Target, a YCII-related domain-containing protein from a Verrucomicrobiota bacterium: MLIVFSAVKSTDVYKDALARAKVHPAVIEALGSPITEGFLVSGNTNVNGAAGEANLSVPIAGPKGKGTIYAAARKSLGQWNYSGLVVEIANTHQRIDLLQRPAPTNSP
Starting binder, a nanobody, with both chains numbered sequentially as shown: EVQLQASGGGLVQAGGSLRLSCAASGSFFNFKSTAWYRQSPGKERELVAKSRDGETTYADSVKGRFTISNDAAKNTVDLQMNSLKPEDTAVYYCNAIVVYFSGGELRYDDVWGQGTQVTVSS

Predicted starting complex, target first:
């Protein structure tokens, strides 16, 4: 079954999530490089003026394997903010959180 | 919360056709897999058809006769059943594994719809 959501592919959330996944070191380690997006994208978007919500599932693949980007975001005051952004590797079920920034360790 | 509602069952003569639909309600989720199962009285529930990651599988007893599909316009997962036989008589259940975020973490839920009766008479 083939489902193409071209409106979803044109959103800022889709483009940003994909860009982050393609450059993330752990994703590259798991899938290899180059990382390409699959044809079938699923998800929902709902935008009401300066507010909105998005939930996306984007297949990706590299020379070492396949994975899926799961993204959830809310638009507030005209700006999209993620509430979740994770890559799951298909065969290992490893989950790579793309929102985890290299920040100081918060151990006491 | 995602809820699934199956419909389209009924009484049909052998050789006939039915189309079952499984409507999903709720928001903020994606499907990981969708499936149809069936259960006859006194038997264990069995997989009829499954779609996961763009691949489909069918029970041997229904191959070539049944087709699982997605209707994006209605947000349903359908089972087209052709060339029905009395042995296809059962309660049919739709199932999905859904993916969503809760508290910033990715979660999976296994969701089931209520059954719909299919009866195939001679």
């Amino acid at each position: 079954m083939l489902i193409v959501f071209s409106a979803v592919k044109s959103t800022d959330v889709y483009k940003d999530a994909l860009a982050r996944a393609k450059v993330h070191p752990a994703v590259i380690e798991a899938l290899g490089s180059p990382i390409t997006e699959g044809f079938l994208v699923s998800g929902n978007t709902n935008v009401n003026g300066a507010a909105g919500e998005a939930n996306l599932s984007v297949p990706i693949a590299g020379p070492k394997g396949k994975g899926t980007i799961y993204a959830a975001a809310r638009k507030s005051l005209g700006q999209w903010n993620y509430s979740g952004l994770v890559v799951e590797i298909a065969n290992t079920h490893q989950r790579i959180d793309l929102l985890q920034r290299p920040a100081p360790t918060n151990s006491p | 919360e995602v809820q699934l509602q199956a419909s389209g069952g009924g009484l049909v003569q052998a050789g006939g056709s039915l189309r079952l639909s499984c409507a999903a309600s709720g928001s903020f989720f994606n499907f990981k897999s969708t499936a149809w199962y069936r259960q006859s009285p006194g038997k264990e529930r069995e997989l009829v058809a499954k779609s996961r990651d763009g691949e489909t599988t069918y029970a041997d007893s229904v191959k070539g006769r049944f087709t699982i599909s997605n209707d994006a316009a209605k947000n349903t997962v359908d089972l087209q059943m052709n060339s029905l036989k009395p042995e296809d008589t059962a309660v049919y259940y739709c199932n999905a594994i859904v993916v969503y975020f809760s508290g910033g973490e990715l979660r999976y839920d296994d969701v089931w719809g209520q059954g719909t009766q299919v009866t195939v008479s001679s």
The structures and the binding calls below are all computed: each call rests on how a predicted interface was rated, and nothing was measured in the laboratory.

Round 1 tested the swap F101K. F101K — predicted call: worse. F101 sits in CDR3, where its ring lay against target residues Y70, A71, A72, G84, L85 and V86. K101 could not be placed with confidence, so its own contacts are unknown. A likely reason is that lysine brings a positive charge to a largely apolar surface that had held an aromatic ring. The starting design remained the baseline.

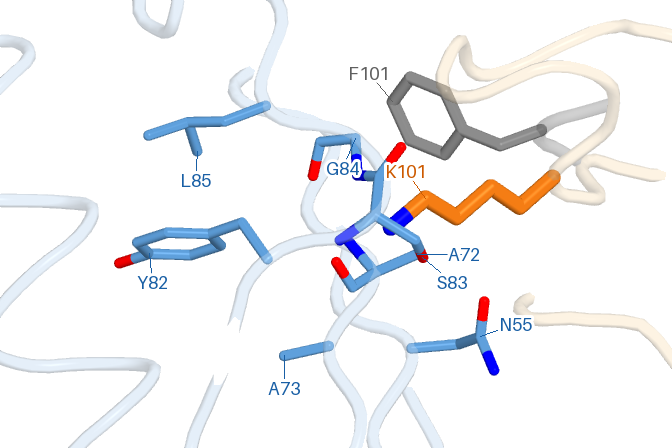
Close-up of F101K laid onto the earlier design's pose, with the old side chain in gray, the new one in orange and target residues including A72, G84 and L85 in blue. Only one of the repeated predictions is pictured each time, with dashes for its possible hydrogen bonds; only those that persist from model to model count as bonds in the text.

Round 2 tested N30H in CDR1. Predicted outcome: about the same affinity. N30 had touched only the target's S57. H30 reached N55, L56, S57 and Y70, but the pose shifted and the binder's F101 lost its contact with L85. The wider reach at position 30 may have been offset by that loss in CDR3. The baseline did not change.

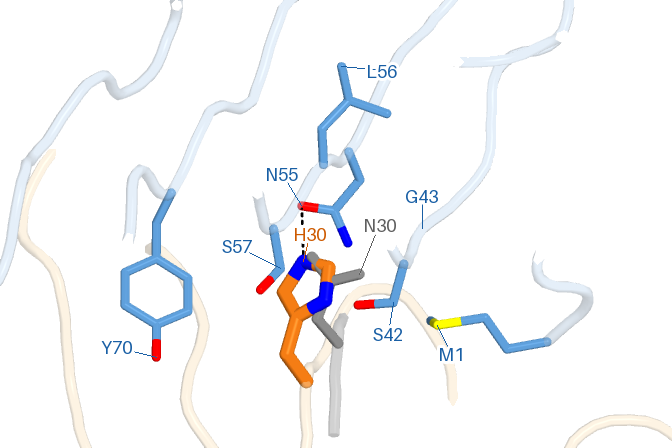
Close-up of N30H, with target residues including N55, L56, S57 and Y70.

Round 3 tested Y108P in CDR3. With Y108P, the binder was predicted to hold the target less firmly. Y108 had made a hydrogen bond to the target's E88 and had lain against E88 and R95. The placement of P108 was uncertain, but proline's side chain has no group that can hydrogen-bond, so losing the link to E88 is a plausible cause. The baseline was kept.

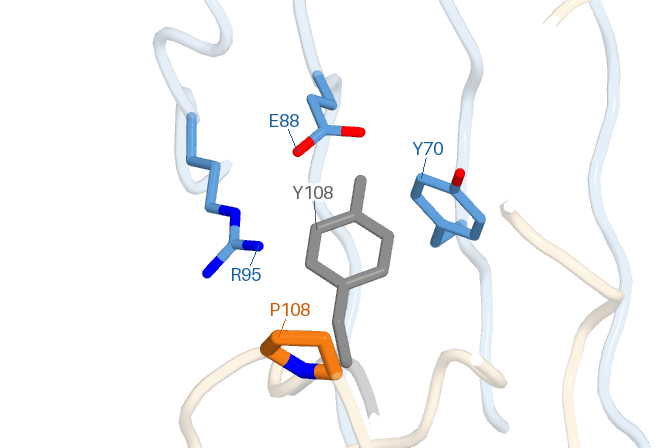
Close-up of Y108P, with target residues Y70, E88 and R95.

Round 4 tested L106F, also in CDR3. According to the prediction, the L106F variant bound the target worse than the baseline. L106 had rested its side chain on the target's Y70 and V86, while its backbone hydrogen-bonded to R95. No reliable position emerged for F106. Phenylalanine is bulkier than leucine, and the space here may not suit the extra size. The baseline stood.

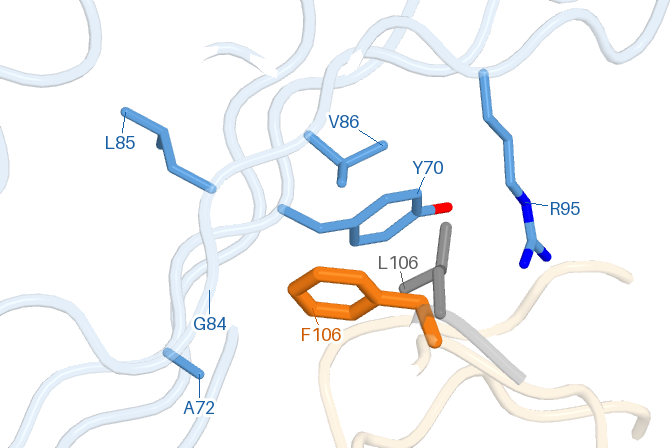
Close-up of L106F, with target residues including Y70, V86 and R95.

Round 5 returned to CDR1 with N30A. Once N30A was introduced, the binder became, by prediction, neither clearly tighter nor clearly weaker. A30 kept the contact with the target's S57 that N30 had made. The pose shifted, and the neighboring F28 gained a contact with N44. Asparagine's polar group was apparently doing little here, since its removal cost almost nothing. The baseline was unchanged.

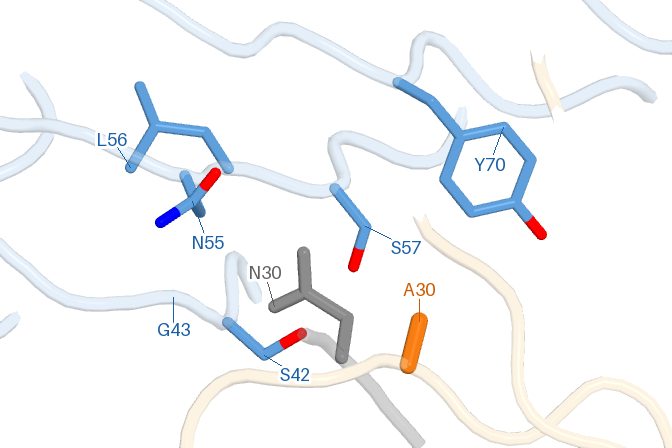
Close-up of N30A, with target residues including N55, L56 and S57.

Round 6 tested N30I at the same position. N30I was evaluated for its effect on binding to the target, and the predicted call was favorable. Where N30 had met only S57, I30 lay against N55, L56 and S57. Isoleucine offers more apolar surface than alanine and lacks histidine's polar ring, which may be why it did better than either. N30I was carried forward, and the design containing it became the new baseline.

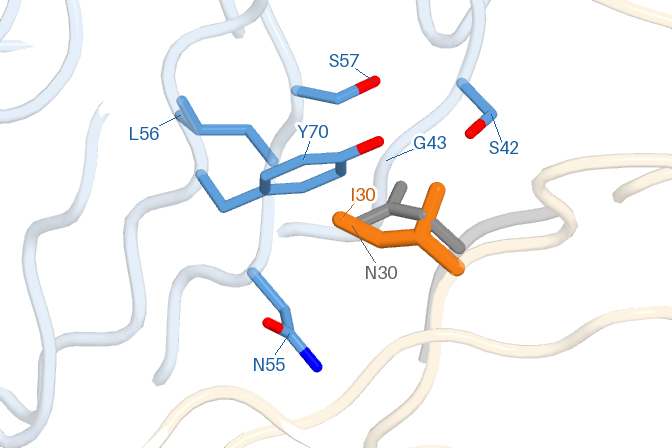
Close-up of N30I, with target residues including N55, L56 and S57.

Round 7 combined two swaps, F28Y in CDR1 and L106F in CDR3. F28Y with L106F — predicted call: worse. F28 had touched the target's E53 and R74; Y28 touched E53 and N55. F106 kept the backbone hydrogen bond to R95 and spread from Y70 alone to Y70, A71, A72, G84 and V86. In the shifted pose, however, the binder's F101 lost Y70, A71 and V86, gaining only S83, while the binder's E55 formed a salt bridge with K66. The larger ring at 106 may have displaced F101. L106F had also fared worse alone in round 4, but the share due to F28Y cannot be separated. The N30I design remained the baseline.

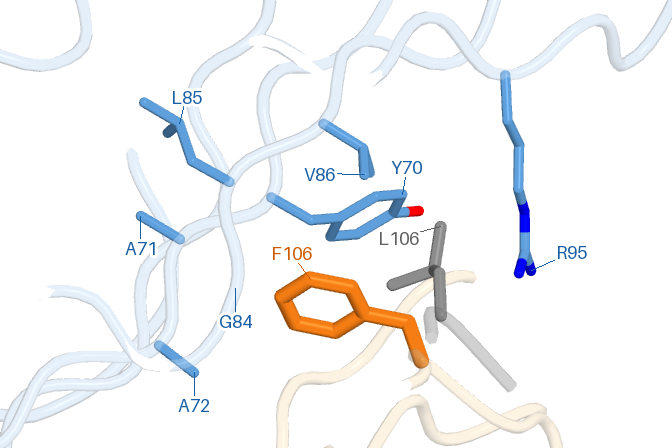
Close-up of L106F from the paired swap, with target residues including Y70, A72, V86 and R95.

Round 8 tested F101D. Predicted outcome: a large loss of affinity. F101 still covered Y70, A71, A72, G84, L85 and V86 in the baseline, and D101 had no dependable placement. Aspartate is small and negatively charged, so it probably could not replace the ring's apolar contact. The baseline was retained.

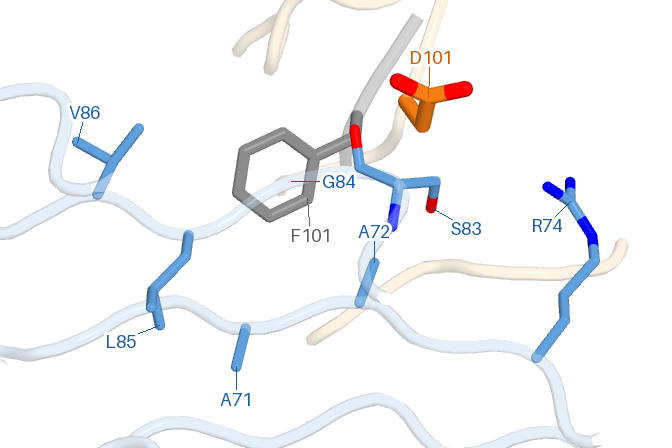
Close-up of F101D, with target residues including A71, A72, G84 and V86.

Round 9 paired G54P in CDR2 with G104E in CDR3. With G54P and G104E, the binder was predicted to hold the target less firmly. Neither G54 nor P54 had a steady contact. G104 had only grazed the target's S83, whereas E104 hydrogen-bonded to Q100. Elsewhere, the binder's K32 gained a salt bridge with E88, and Y108 lost a hydrogen bond to Y70. These contacts do not clearly explain the result, and neither swap was tested alone. The baseline did not move.

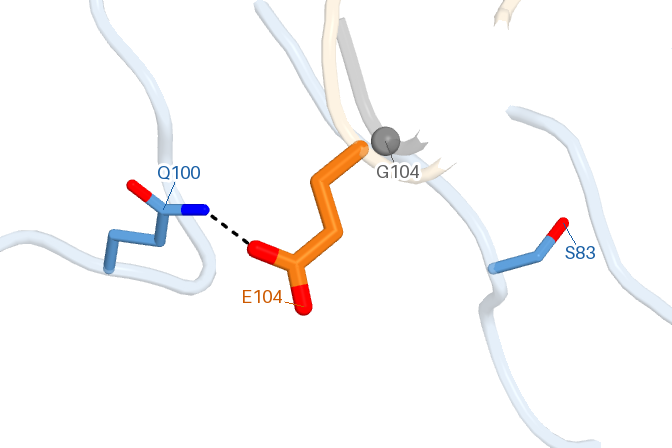
Close-up of G104E, with target residues S83 and Q100.

Round 10 tested F101Y. According to the prediction, the F101Y variant bound the target far worse than the baseline. Tyrosine keeps an aromatic ring and adds a hydroxyl group. F101's contacts ran from Y70 to A72 and from G84 to V86, but Y101 had no trustworthy pose to compare with them. The surface around this ring may leave little room for an added polar group. The baseline stayed in place.

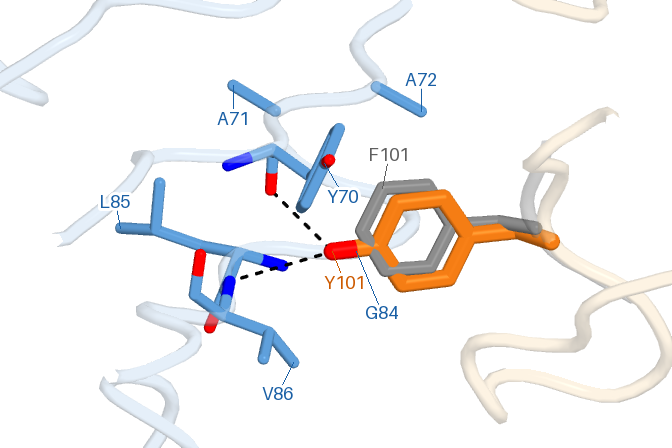
Close-up of F101Y, with target residues including Y70, A72, G84 and V86.

Round 11 tested L106V. Once L106V was introduced, the binder became, by prediction, a much weaker one. L106 had touched Y70 with its side chain and hydrogen-bonded to R95 through its backbone. V106 was not confidently placed. Valine is shorter than leucine and may fill the site less well; with phenylalanine also unfavorable, leucine's size appears to matter. The baseline was kept.

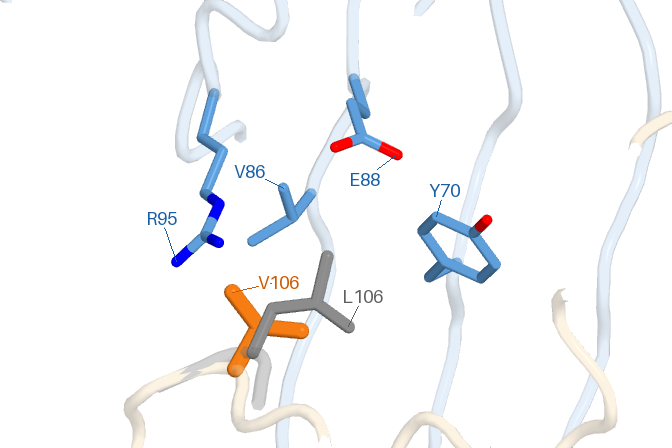
Close-up of L106V, with target residues including Y70, V86 and R95.

Round 12 paired S51W and G54Y, both in CDR2. S51W with G54Y was evaluated for its effect on binding to the target, and the predicted call was favorable. Neither original residue had a steady contact. W51 brushed S42, while Y54 lay against L40, V41, S42 and P59, and its side chain hydrogen-bonded to S57 and to the backbone of S42 and S57. Tyrosine probably suits this mixed patch because it offers both a ring and a hydroxyl. In the shifted pose, I30 also met Y70, and K32 gained a salt bridge with E88 as Y108 lost its hydrogen bond to Y70. The pair was carried forward together as the new baseline, with the credit still undivided.

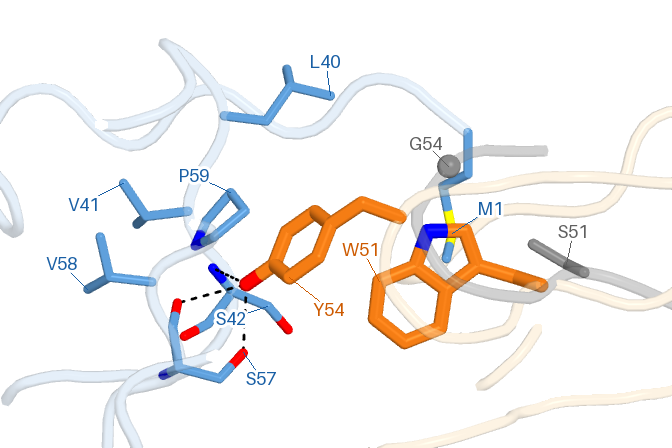
Close-up of S51W and G54Y, with target residues including L40, V41, S42, S57 and P59.

Round 13 tested K32R in CDR1. K32R — predicted call: worse. K32 had formed a salt bridge with the target's E88. R32 kept that bridge and added a hydrogen bond to H93, so the listed contacts do not explain the loss. Arginine's larger head group may simply fit less well. The baseline was unaltered.

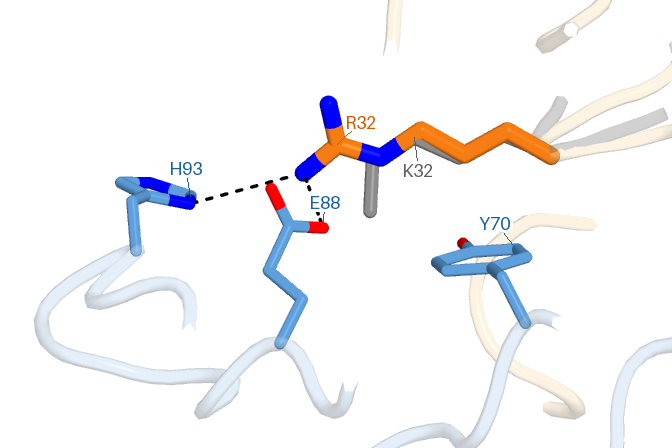
Close-up of K32R, with target residues Y70, E88 and H93.

Round 14 combined Y54F in CDR2 with F101Y in CDR3. Predicted outcome: a loss of affinity. F54 kept the apolar contacts of Y54 with L40, V41, S42 and P59 and touched S57, but all of Y54's hydrogen bonds disappeared. Y101 hydrogen-bonded to the backbone of Y70 and V86, yet it no longer touched A71 or L85. I30 also lost S57 and Y70, while K32 gained a hydrogen bond to Y70. Missing polar contacts at 54 may have contributed, but F101Y had been unfavorable alone, so the share due to Y54F is unknown. The baseline held.

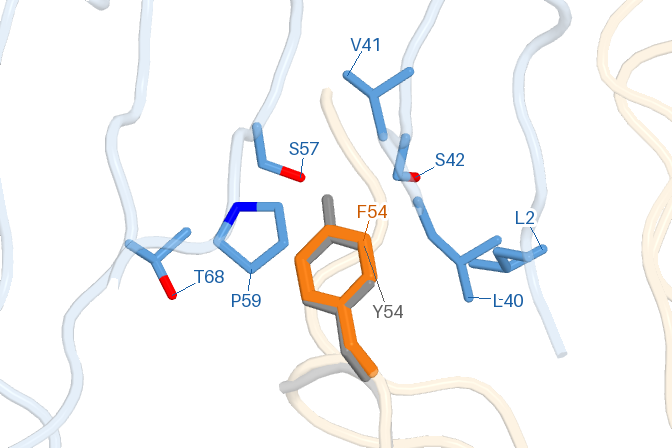
Close-up of Y54F, with target residues including L40, V41, S42, S57 and P59.

Round 15 combined Y54G and Y108R. With Y54G and Y108R, the binder was predicted to hold the target far less firmly. G54 had no steady contact, so everything Y54 had made with L40, V41, S42, S57 and P59 was gone. R108 formed a salt bridge with E88 and a hydrogen bond to Y70, but it placed a positive charge near the target's R95. The pose shifted, I30 lost Y70 and K32 lost its bridge to E88. Losing the tyrosine side chain at 54 is a likely contributor, though this pair alone cannot divide the blame. The baseline was retained.

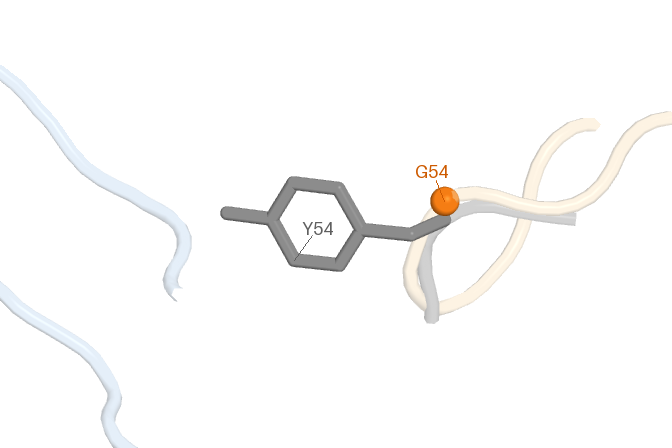
Close-up of Y54G, with the old binder laid onto the new pose and no target residue close enough to be drawn.

Round 16 tested Y108R by itself. According to the prediction, the Y108R variant bound the target worse than the baseline. Y108 had hydrogen-bonded to E88 and lain against R95. R108 exchanged these for a salt bridge with E88 and a like charge close to R95. Repulsion from R95 may have outweighed the attraction to E88. The predicted drop was smaller than in round 15, which suggests that Y54G added to the loss there. The baseline was unchanged.

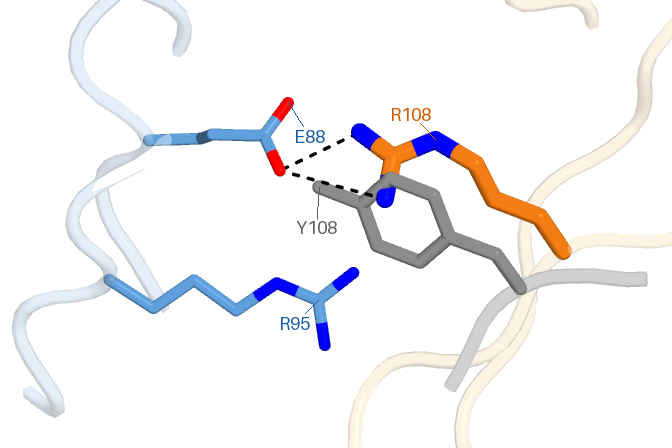
Close-up of Y108R, with target residues E88 and R95.

Round 17 tested F29N in CDR1. Once F29N was introduced, the binder became, by prediction, a tighter one. F29 had only skimmed the target's N55, and N29 made no steady contact. Nearby, F28 exchanged R74 for N44, and Y54 replaced its apolar contact with S42 by a hydrogen bond. The binder's D53 also came near E88, a pairing of like charges. These changes do not fully account for the gain; a polar residue may simply suit this little-used position better than an exposed ring. F29N was carried forward into a new baseline.

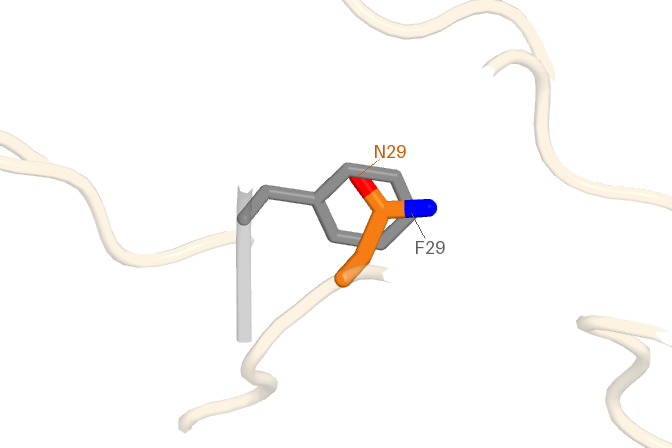
Close-up of F29N, with the old binder laid onto the new pose and no target residue close enough to be drawn.

Round 18 tested W51S in CDR2, undoing one half of the round 12 pair. W51S was evaluated for its effect on binding to the target, and the predicted call was unfavorable. W51 had made only a light contact with S42, and S51 made none. Tryptophan's broad ring probably offers useful surface that serine lacks. The result supports a contribution from W51 itself, at least with Y54 present. The baseline stood.

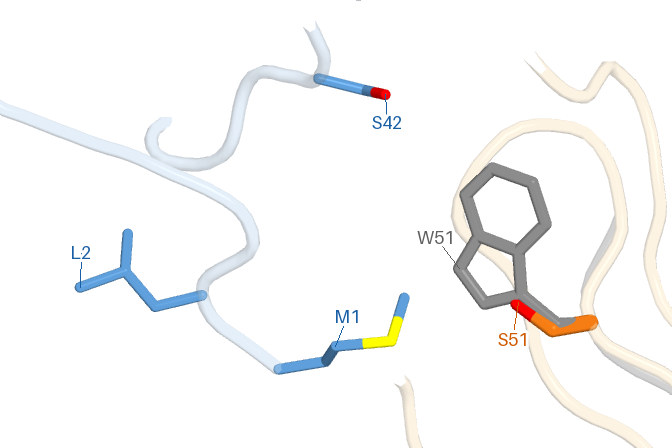
Close-up of W51S, with target residues M1, L2 and S42.

The best design was therefore the one reached in round 17, carrying N30I, S51W, G54Y and F29N. It was predicted to bind far better than the starting design, with a confidently modelled interface.
Best design: EVQLQASGGGLVQAGGSLRLSCAASGSFNIFKSTAWYRQSPGKERELVAKWRDYETTYADSVKGRFTISNDAAKNTVDLQMNSLKPEDTAVYYCNAIVVYFSGGELRYDDVWGQGTQVTVSS

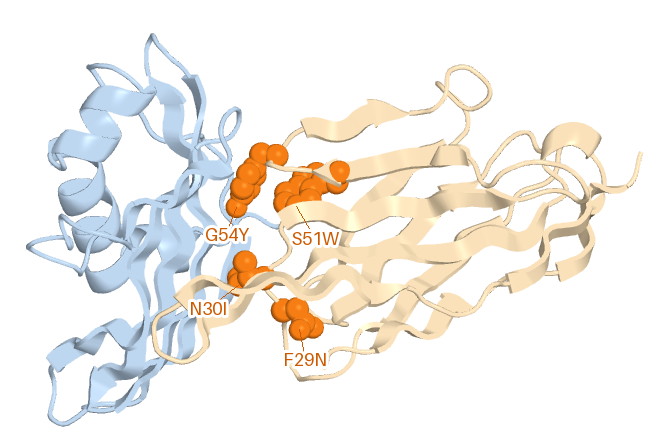
The whole final complex, with the target in pale blue, the binder in pale orange and the side chains that differ from the start as orange spheres.

The predictions favor a binder that covers the target's strands with a few well-matched side chains. At the center, position 101 needs phenylalanine against Y70 to A72 and G84 to V86: lysine, aspartate and tyrosine all fared worse, so charge and even one added hydroxyl are best avoided. Position 106 favors leucine, since both phenylalanine and valine were unfavorable. At position 108, tyrosine's hydrogen bond to E88 served better than proline or an arginine placed near R95.

Toward N55, L56 and S57, position 30 favors isoleucine; alanine and histidine brought no clear change from asparagine. At position 54, tyrosine suits the patch formed by L40, V41, S42, S57 and P59, although its value was inferred only from paired swaps. Tryptophan at 51 has firmer support, because reverting it alone was unfavorable. Lysine at 32 pairs with E88 and was preferred to arginine, for reasons the contacts leave open. Asparagine was preferred to phenylalanine at 29 despite touching nothing steadily. The preference at 28 remains unresolved, as its only swap was made together with L106F.

More contacts did not reliably mean a better prediction: histidine at 30, arginine at 32 and phenylalanine at 106 all showed added contacts without a gain. What the predictions favor is side chains whose size, charge and polarity match the surface they meet.